# Mutating a minibinder against the UPF0311 protein H0X00_16435

The target was H0X00_16435, a bacterial UPF0311 protein, or possibly one domain of it. Its binding site combined a short helix with neighbouring strands and loops.

Target sequence: MPAELAYAFSYTGRLKEPLTIGGPYGNRTVFEVIDGKVDGLGLGGEVRSGGADWMLIGADGWARLDVRAQITLSDGAAIYAYYHGFLEINEAVQAWLARDEMTSYGDHYFRTSPRFETGHPDYQWLTHTLFVGEGHFLPNRTVEYRVFKVT

Starting binder sequence: SERADDADLSDPEKGYFYPFMAVAKKAIRKKAREKGRDREESVRALKRDLRRRARKHLREAKAESPDGKLSMFQIAEAVYEALMEVKEEYLS

Structure prediction before any mutation:
């Protein structure tokens, strides 16, 4: 059977005002995580502060995500998440950046390849599963992802 | 002046200006082809007017700011507003 995508869980990240680094490779812009929620993984949990997206925003209208984040679940599990991805900076995304106007998953190309690490035995399956993420934007400078496992 | 034009925007301002313009450049090239106009000249005109409008919105926002500084979201808003004006004028 060919590989298929199955929904696994979702999470949000509320973002600080970004820090523009700039530089010779494009507009390096850091979005630090304030907090977030995890739903659909165990009993759920929180996205901790201290992670960020070291995003590279190109003059071609595409952002290249470079994210590291940490999650604590209600049952005590700690999970390290890291990923790359691509985001098309189309009119819907521009409106969110400019005016905090929410988007829907189908409004733009926003795809990631998340990886997860944990030492918690109940979530060991995360460490040997491939994932695809899809993102969209909510009000209050919040990104939401739905994560699909490759089966 | 193309270099003088670029020097008039700060690095954060350029960081929103060029990515936001990319979609509009594609659209203006398509419209220029449909109207029998020079594509590169149409892009240059769009960029020039977008820059002028973005600078106006940025100046107005800075004048209203208590310390003359803008957040990255305020910069994005100024560029976005300029872009909407240019799209209405050139692509409607």
């Amino acid at each position: 059977m060919p590989a298929e995508l199955a929904y696994a869980f979702s999470y949000t990240g509320r973002l600080k005002e970004p820090l523009t680094i700039g530089g010779p490779y494009g507009n390096r812009t850091v979005f630090e995580v304030i907090d977030g929620k995890v739903d659909g993984l165990g009993l759920g949990g929180e996205v901790r502060s201290g992670g960020a997206d070291w995003m590279l925003i190109g003059a071609d209208g595409w952002a290249r995500l470079d994210v590291r984040a940490q999650i604590t679940l209600s049952d005590g599990a700690a999970i390290y998440a890291y990923y790359h991805g691509f985001l098309e900076i189309n009119e819907a995304v521009q409106a969110w950046l400019a005016r905090d106007e929410m988007t829907s998953y189908g409004d733009h190309y926003f795809r990631t390849s998340p990886r997860f690490e944990t030492g918690h035995p109940d979530y060991q399956w995360l460490t040997h599963t491939l994932f695809v993420g899809e993102g969209h934007f909510l009000p209050n400078r919040t990104v939401e992802y739905r994560v699909f496992k490759v089966t | 002046s193309e270099r003088a034009d670029d020097a008039d925007l700060s690095d954060p301002e350029k960081g929103y200006f060029y990515p936001f313009m990319a979609v509009a450049k594609k659209a203006i090239r398509k419209k220029a082809r449909e109207k029998g106009r020079d594509r590169e000249e149409s892009v240059r005109a769009l960029k020039r007017d977008l820059r002028r409008r973005a600078r106006k919105h940025l100046r107005e926002a800075k004048a209203e700011s208590p310390d003359g500084k803008l957040s990255m979201f305020q910069i994005a808003e100024a560029v976005y507003e300029a872009l909407m004006e240019v799209k209405e004028e050139y692509l409607s």

In the 92-residue starting binder, helix 1 ran from target Asn27 past Ile57 to Ile89 and Leu97. Helix 3 reached target Glu17 and Pro18 and followed the target helix from Glu91 to Arg99.

All structures and outcomes were computed rather than measured, so every statement about binding is a prediction. Each mutant was made from, and compared with, the best design so far. Residues belong to the binder unless marked as the target's.

## Helix 1 and the rim of the site

The P19A mutant was predicted to bind more avidly and was carried forward. Pro19 had rested against target Ile57, whereas Ala19 met target Ala59. Tyr16 gained a hydrogen bond to target Thr20, and Pro12 replaced Gly15 in bonding to target Asn27. Alanine restores a backbone NH, which may have let helix 1 settle differently.

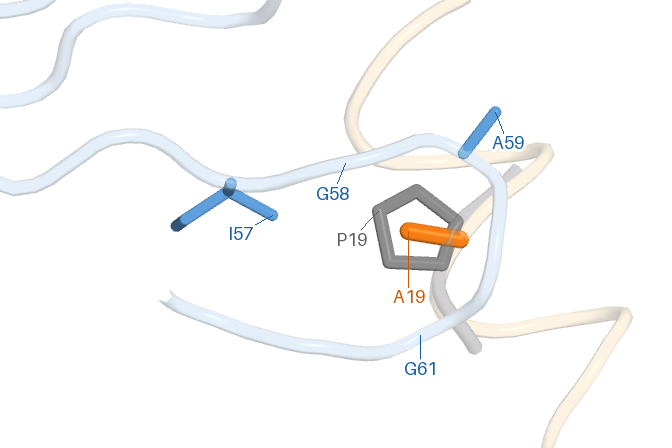
P19A near target Ile57 and Ala59, with the old side chain gray, the new one orange and target residues blue. These views use one predicted model apiece and draw its polar contacts as dashes; only those that persist from model to model count as bonds in the text.

Together, A22V, I28M, E77R and M84Q were affinity-enhancing in the model, and all were kept. Gln84 hydrogen-bonded to target Glu91, which methionine had only grazed, and Arg77 bonded to the backbone of target Ala98. Lys26 gained a salt bridge to target Glu88. Val22 stayed peripheral and Met28 made no lasting contact. The new polar links may have helped, but no mutation was isolated.

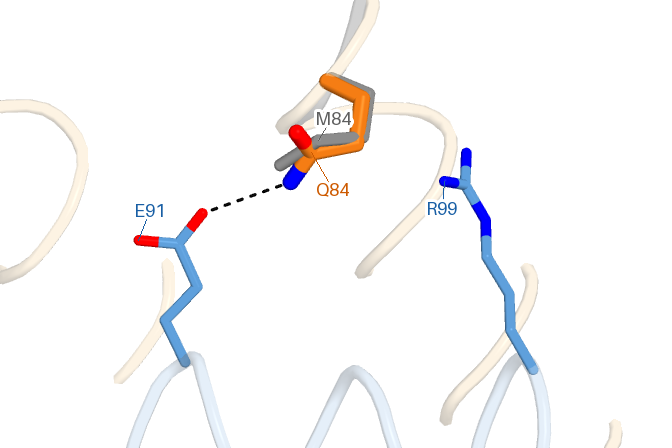
M84Q beside target Glu91 and Arg99.

## The central faces of both helices

Y16E, F73W and Y80L seemed to diminish predicted affinity sharply, leaving no reliable model of the complex. Tyr16 had hydrogen-bonded to target Thr20 and Thr29, Phe73 had nestled among target Pro18, Leu97 and Arg141, and Tyr80 had covered the target helix. Losing two rings and enlarging another plausibly spoiled the fit.

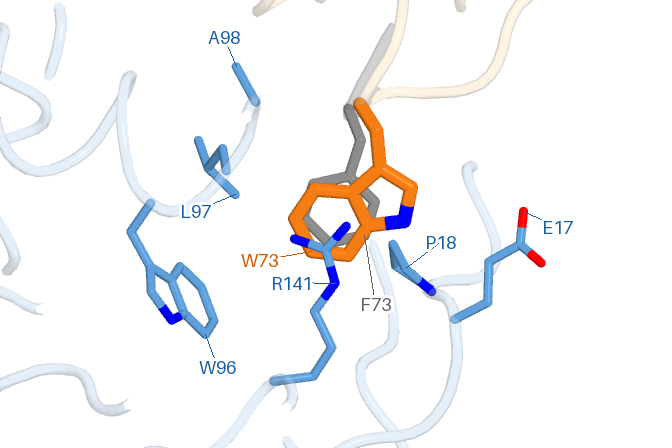
F73W among target Pro18, Leu97 and Arg141.

For V23I, A76E, R77K and Q84H, the computed outcome was strongly negative for binding, with no trustworthy placement. Ala76 had sat against target Leu97, a greasy neighbour for a carboxylate. Changes at Val23, beside target Ile89, or to the hydrogen bonds of Arg77 and Gln84 could also have contributed.

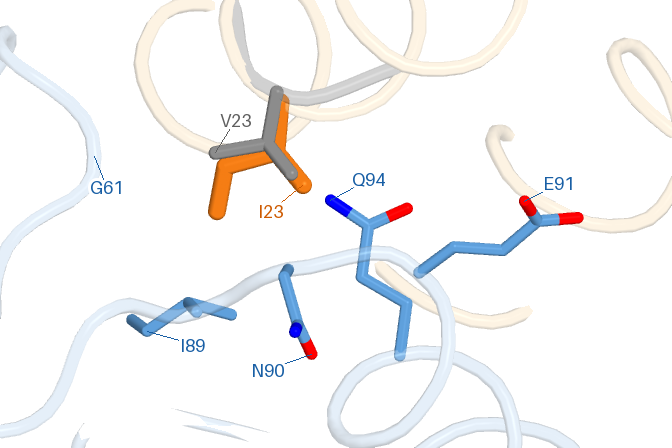
V23I overlaid on the earlier design's pose, near target Gly61, Ile89 and Asn90.

The P12A, S71Y and L83A mutant was expected to bind less avidly. Ala12 kept the backbone bond to target Asn27 but lost proline's contacts with target Thr20 and Gly22. Ala83 fell short of target Glu91, and Tyr71 only brushed target Glu17. Trimming the side chains probably cost more than Met72 recovered through new contacts.

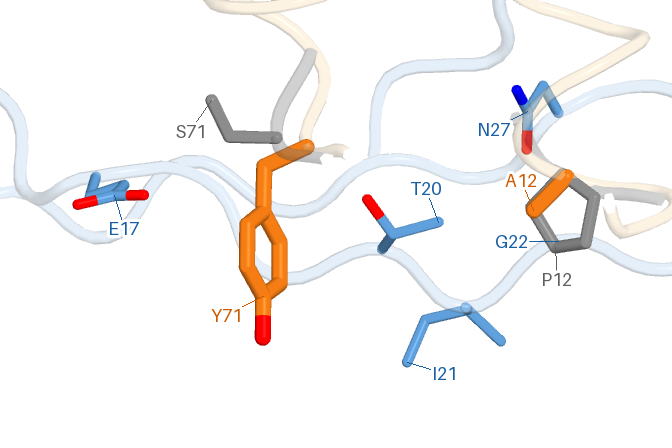
P12A and S71Y with target Glu17, Thr20, Gly22 and Asn27.

The Y16F, F20K and F73Y variant was strongly affinity-reducing in the prediction, and its position was uncertain. Phe20 had lain against target Ile89, Gln94 and Leu97, a largely nonpolar patch likely to suit lysine poorly. The variant also removed the hydroxyl of Tyr16 and added one at position 73.

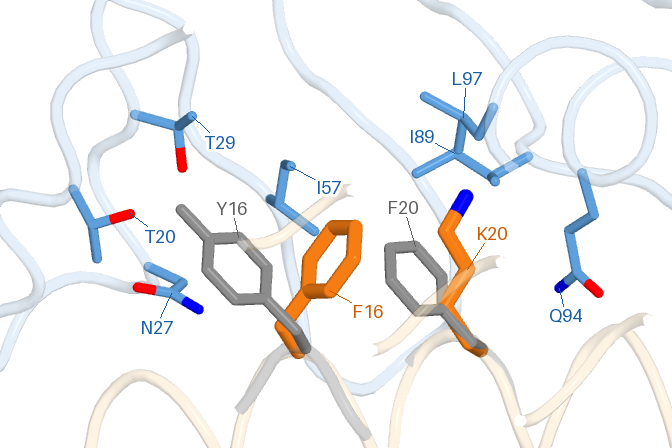
Y16F and F20K overlaid on the earlier design's pose, near target Thr20, Thr29, Ile89 and Leu97.

## From the edge of helix 1 to the target helix

Y18L seemed to leave predicted affinity intact and was not kept. Both side chains merely skimmed target Ala59, so the ring apparently contributed little.

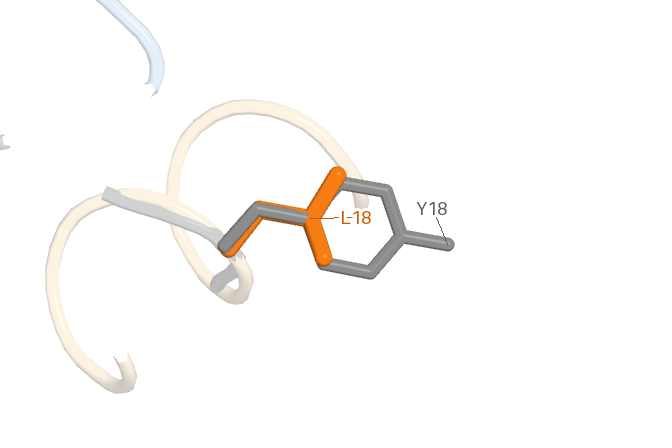
Y18L, with no target residue close enough to draw.

The computed outcome of S71Y, L83H and K87N was negative for binding. His83 still touched target Glu91, but neutral Asn87 could not replace lysine's salt bridge to it. Tyr71 found no partner, and Arg77 lost its hydrogen bond. The missing charge pair was one likely cost.

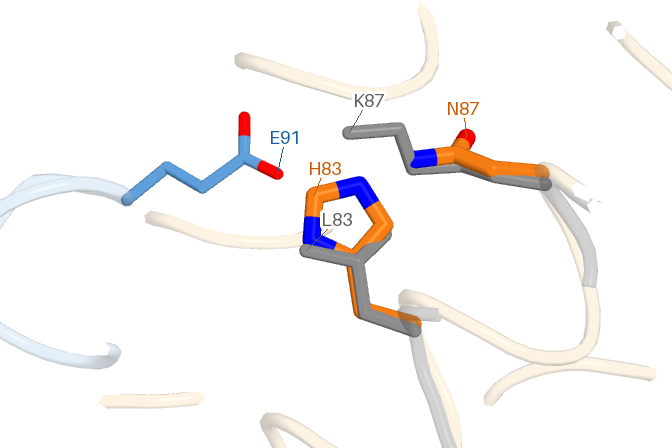
L83H and K87N beside target Glu91.

The F20G, A27Y, R77L and Y80R mutant was predicted to bind far less avidly and could not be placed dependably. Glycine removed the ring against target Ile89 and Leu97, while Arg80 introduced a positive charge near target Arg99. Tyr27 added bulk beside target Glu91, and Leu77 lacked arginine's hydrogen-bond donors. Any of these could have mattered.

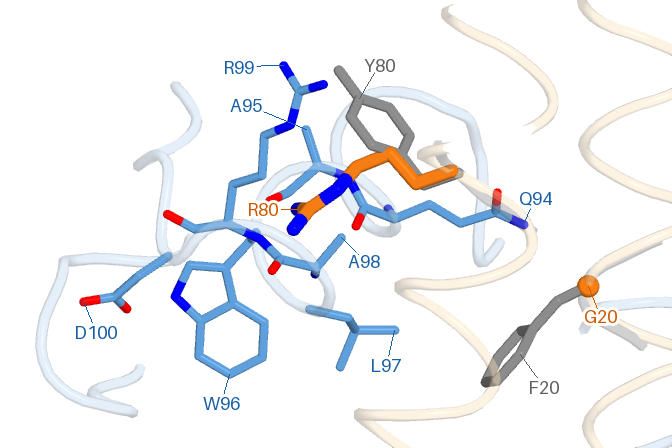
Y80R and F20G overlaid on the earlier design's pose, along target Gln94 to Asp100.

In the modelled complex, P12K, Y80D and K87T were strongly affinity-reducing. Asp80 formed a salt bridge with target Arg99 but gave up tyrosine's contacts with target Gln94 and Ala95. Thr87 lost target Glu91, although Lys31 paired with it instead. Lys12 bonded to the backbone of target Thr20, while Tyr16 and Phe20 lost contacts. New polar links apparently could not replace broad packing.

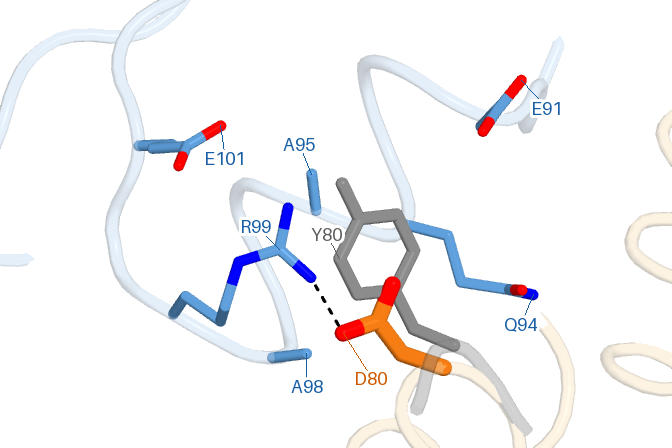
Y80D beside target Gln94, Ala95, Ala98 and Arg99.

## The target strands and flanking charges

Y16F, S71R and L83I seemed to diminish predicted affinity. Phe16 occupied the same area as tyrosine but could not hydrogen-bond to target Thr20 and Thr29. Ile83 had only glancing contact with target Glu91. These losses probably outweighed a new salt bridge from Arg71 to target Glu17.

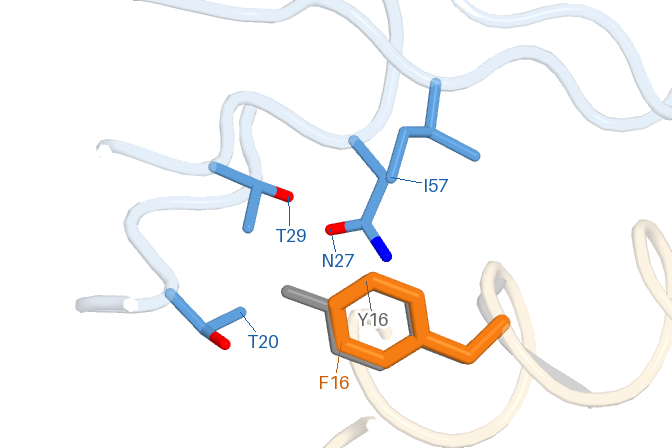
Y16F against target Thr20, Asn27, Thr29 and Ile57.

For P12I, G15D, A19R and E81L, the computed outcome was strongly negative for binding. Asp15 and Arg19 engaged target Asn27, but Ile12 lost the backbone bond to it, and Leu81 gave up the salt bridge to target Arg99. Tyr16 and Phe20 lost target Ile57 and Ile89, respectively, suggesting that larger side chains had displaced helix 1.

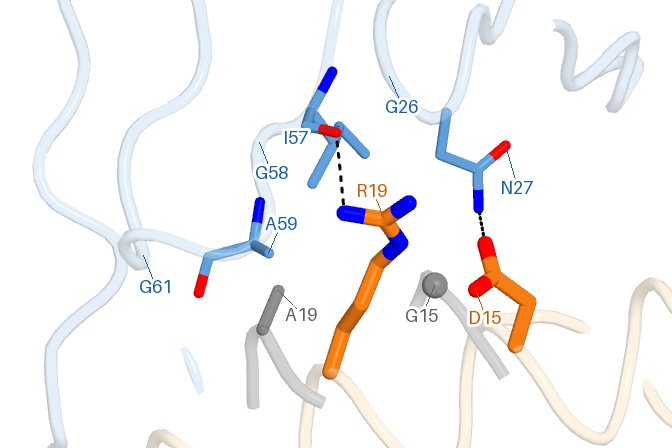
A19R and G15D near target Asn27, Ile57 and Ala59.

The V22A, K26Y, F73Y and E81K mutant was expected to bind much less avidly. Tyr26 and Lys81 abandoned salt bridges to target Glu88 and Arg99, and Lys81 may have been repelled. Ala22 remained marginal. Tyr73 kept phenylalanine's neighbours, so the contacts did not reveal whether its hydroxyl hurt.

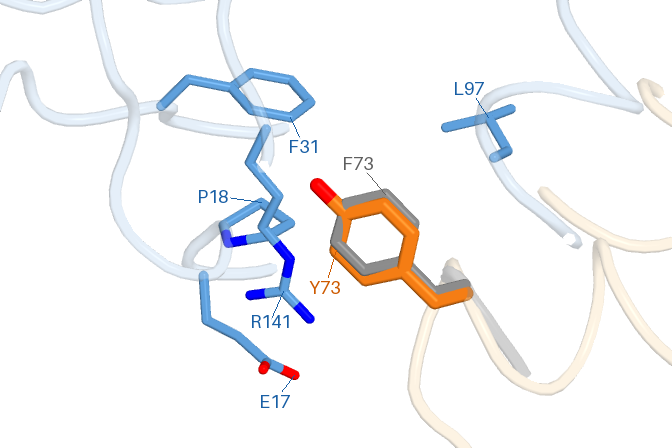
F73Y among target Pro18, Leu97 and Arg141.

D11E was affinity-neutral in the model and was set aside. Neither acid engaged the target. The salt bridge from Lys26 to target Glu88 disappeared, suggesting that it was dispensable.

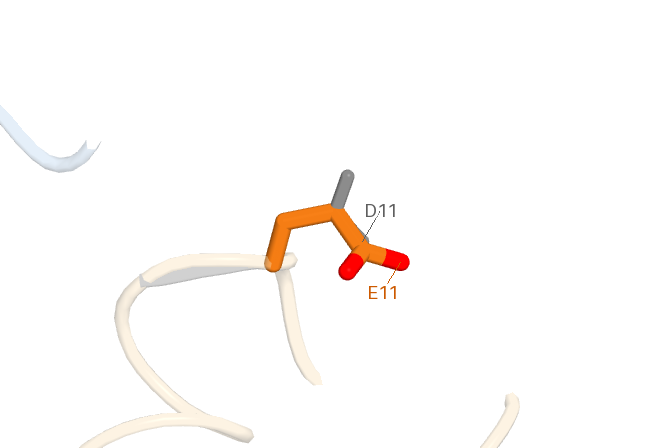
D11E, with no target residue within drawing range.

## Around target Trp62 and Ala98

V23F, R77E and L83M seemed to enhance predicted affinity and were carried forward. Phe23 retained valine's contacts with target Gly61, Ile89 and Asn90 and extended to target Trp62 and Glu88. Met83 added target Gln94, and Val22 settled against target Asp60 and Gly61. Glu77 still touched target Ala98. Wider packing plausibly outweighed the lost polar links of residues 26, 77 and 84.

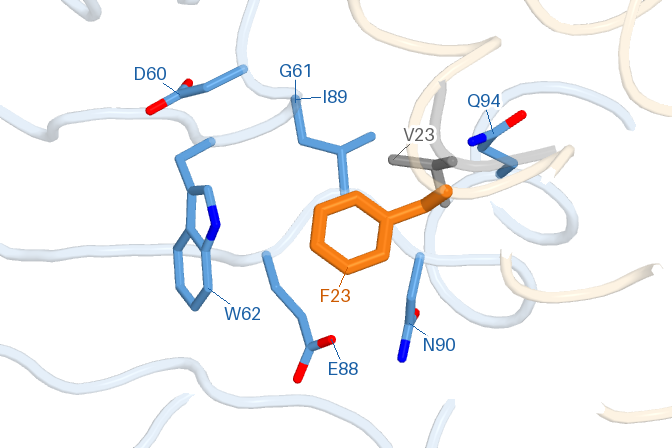
V23F among target Gly61, Trp62, Glu88, Ile89 and Asn90.

The computed outcome of A19P, F23V, E77A and M83L was strongly negative for binding, with no convincing bound arrangement. The mutations restored proline to helix 1 and shortened side chains facing target Trp62, Ala98 and Gln94. However, Pro19, Val23 and Leu83 had coexisted in the starting design, so the contacts did not explain the size of the drop.

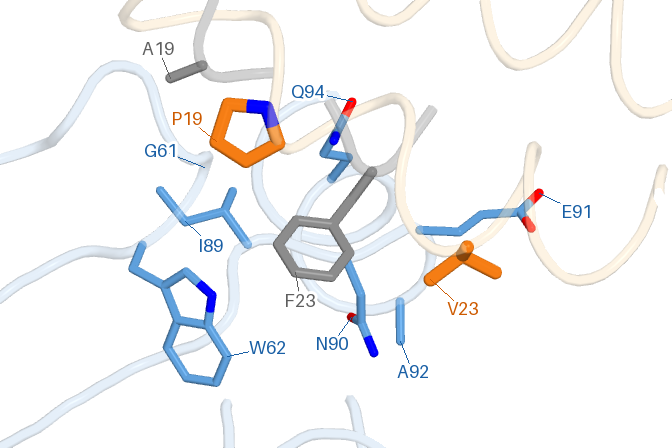
F23V and A19P overlaid on the earlier design's pose, near target Gly61, Trp62 and Ile89.

The A76P, E77Q, Y80V and E81K mutant was predicted to bind far less avidly, and its placement was unreliable. Proline could have distorted helix 3 beside target Leu97, and valine was probably too small to cover the target helix. Gln77 removed a charge, while Lys81 reversed the one paired with target Arg99.

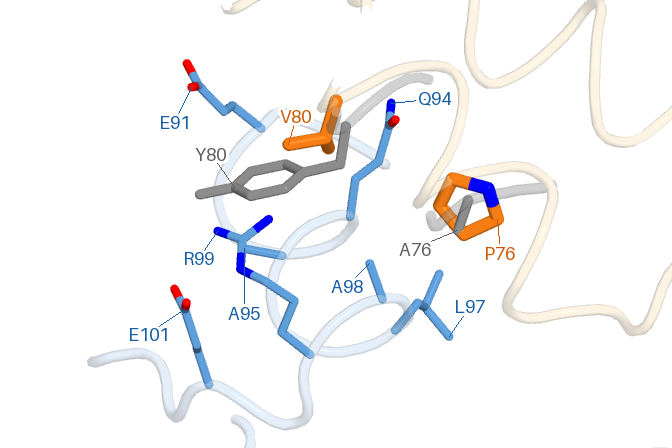
Y80V and A76P along the target helix from Glu91 to Arg99.

## The whole interface

The best design overall combined P19A, A22V, V23F, I28M, L83M and M84Q, with position 77 back at glutamate. Its interface was modelled confidently, and it was predicted to bind far better than the start.

Final binder sequence: SERADDADLSDPEKGYFYAFMVFAKKAMRKKAREKGRDREESVRALKRDLRRRARKHLREAKAESPDGKLSMFQIAEAVYEAMQEVKEEYLS

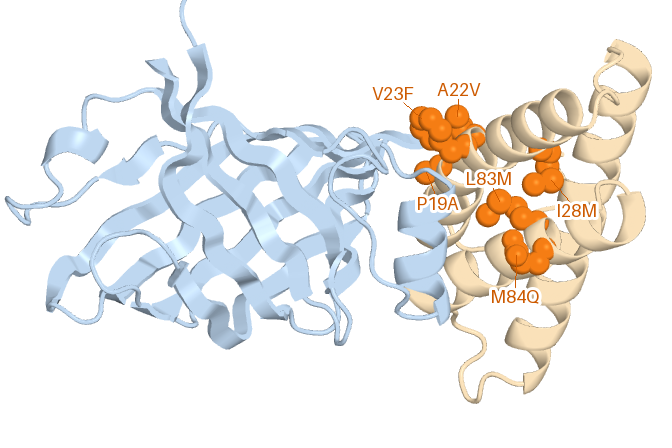
The final complex, with the target pale blue, the binder pale orange and side chains that differ from the start as orange spheres.

The predictions favored an aromatic interface, though most positions were tested only in combination. On helix 1, this meant Tyr16 with its hydroxyl at target Thr20 and Thr29, Phe20 against target Ile89 and Leu97, and Phe23 reaching target Trp62. Pro12 and the small Ala19 accompanied them.

On helix 3, the predictions favored Phe73 beside target Pro18, a small Ala76 against target Leu97, Tyr80 across the target helix, and a long, flexible Met83. Glu81 and Lys87 complemented target Arg99 and Glu91. Positions 11 and 18 tolerated the substitutions tried.

The predictions argued against trading the central rings for small or charged side chains, removing either of those charge pairs, and placing proline or a charged residue at position 19 or 76.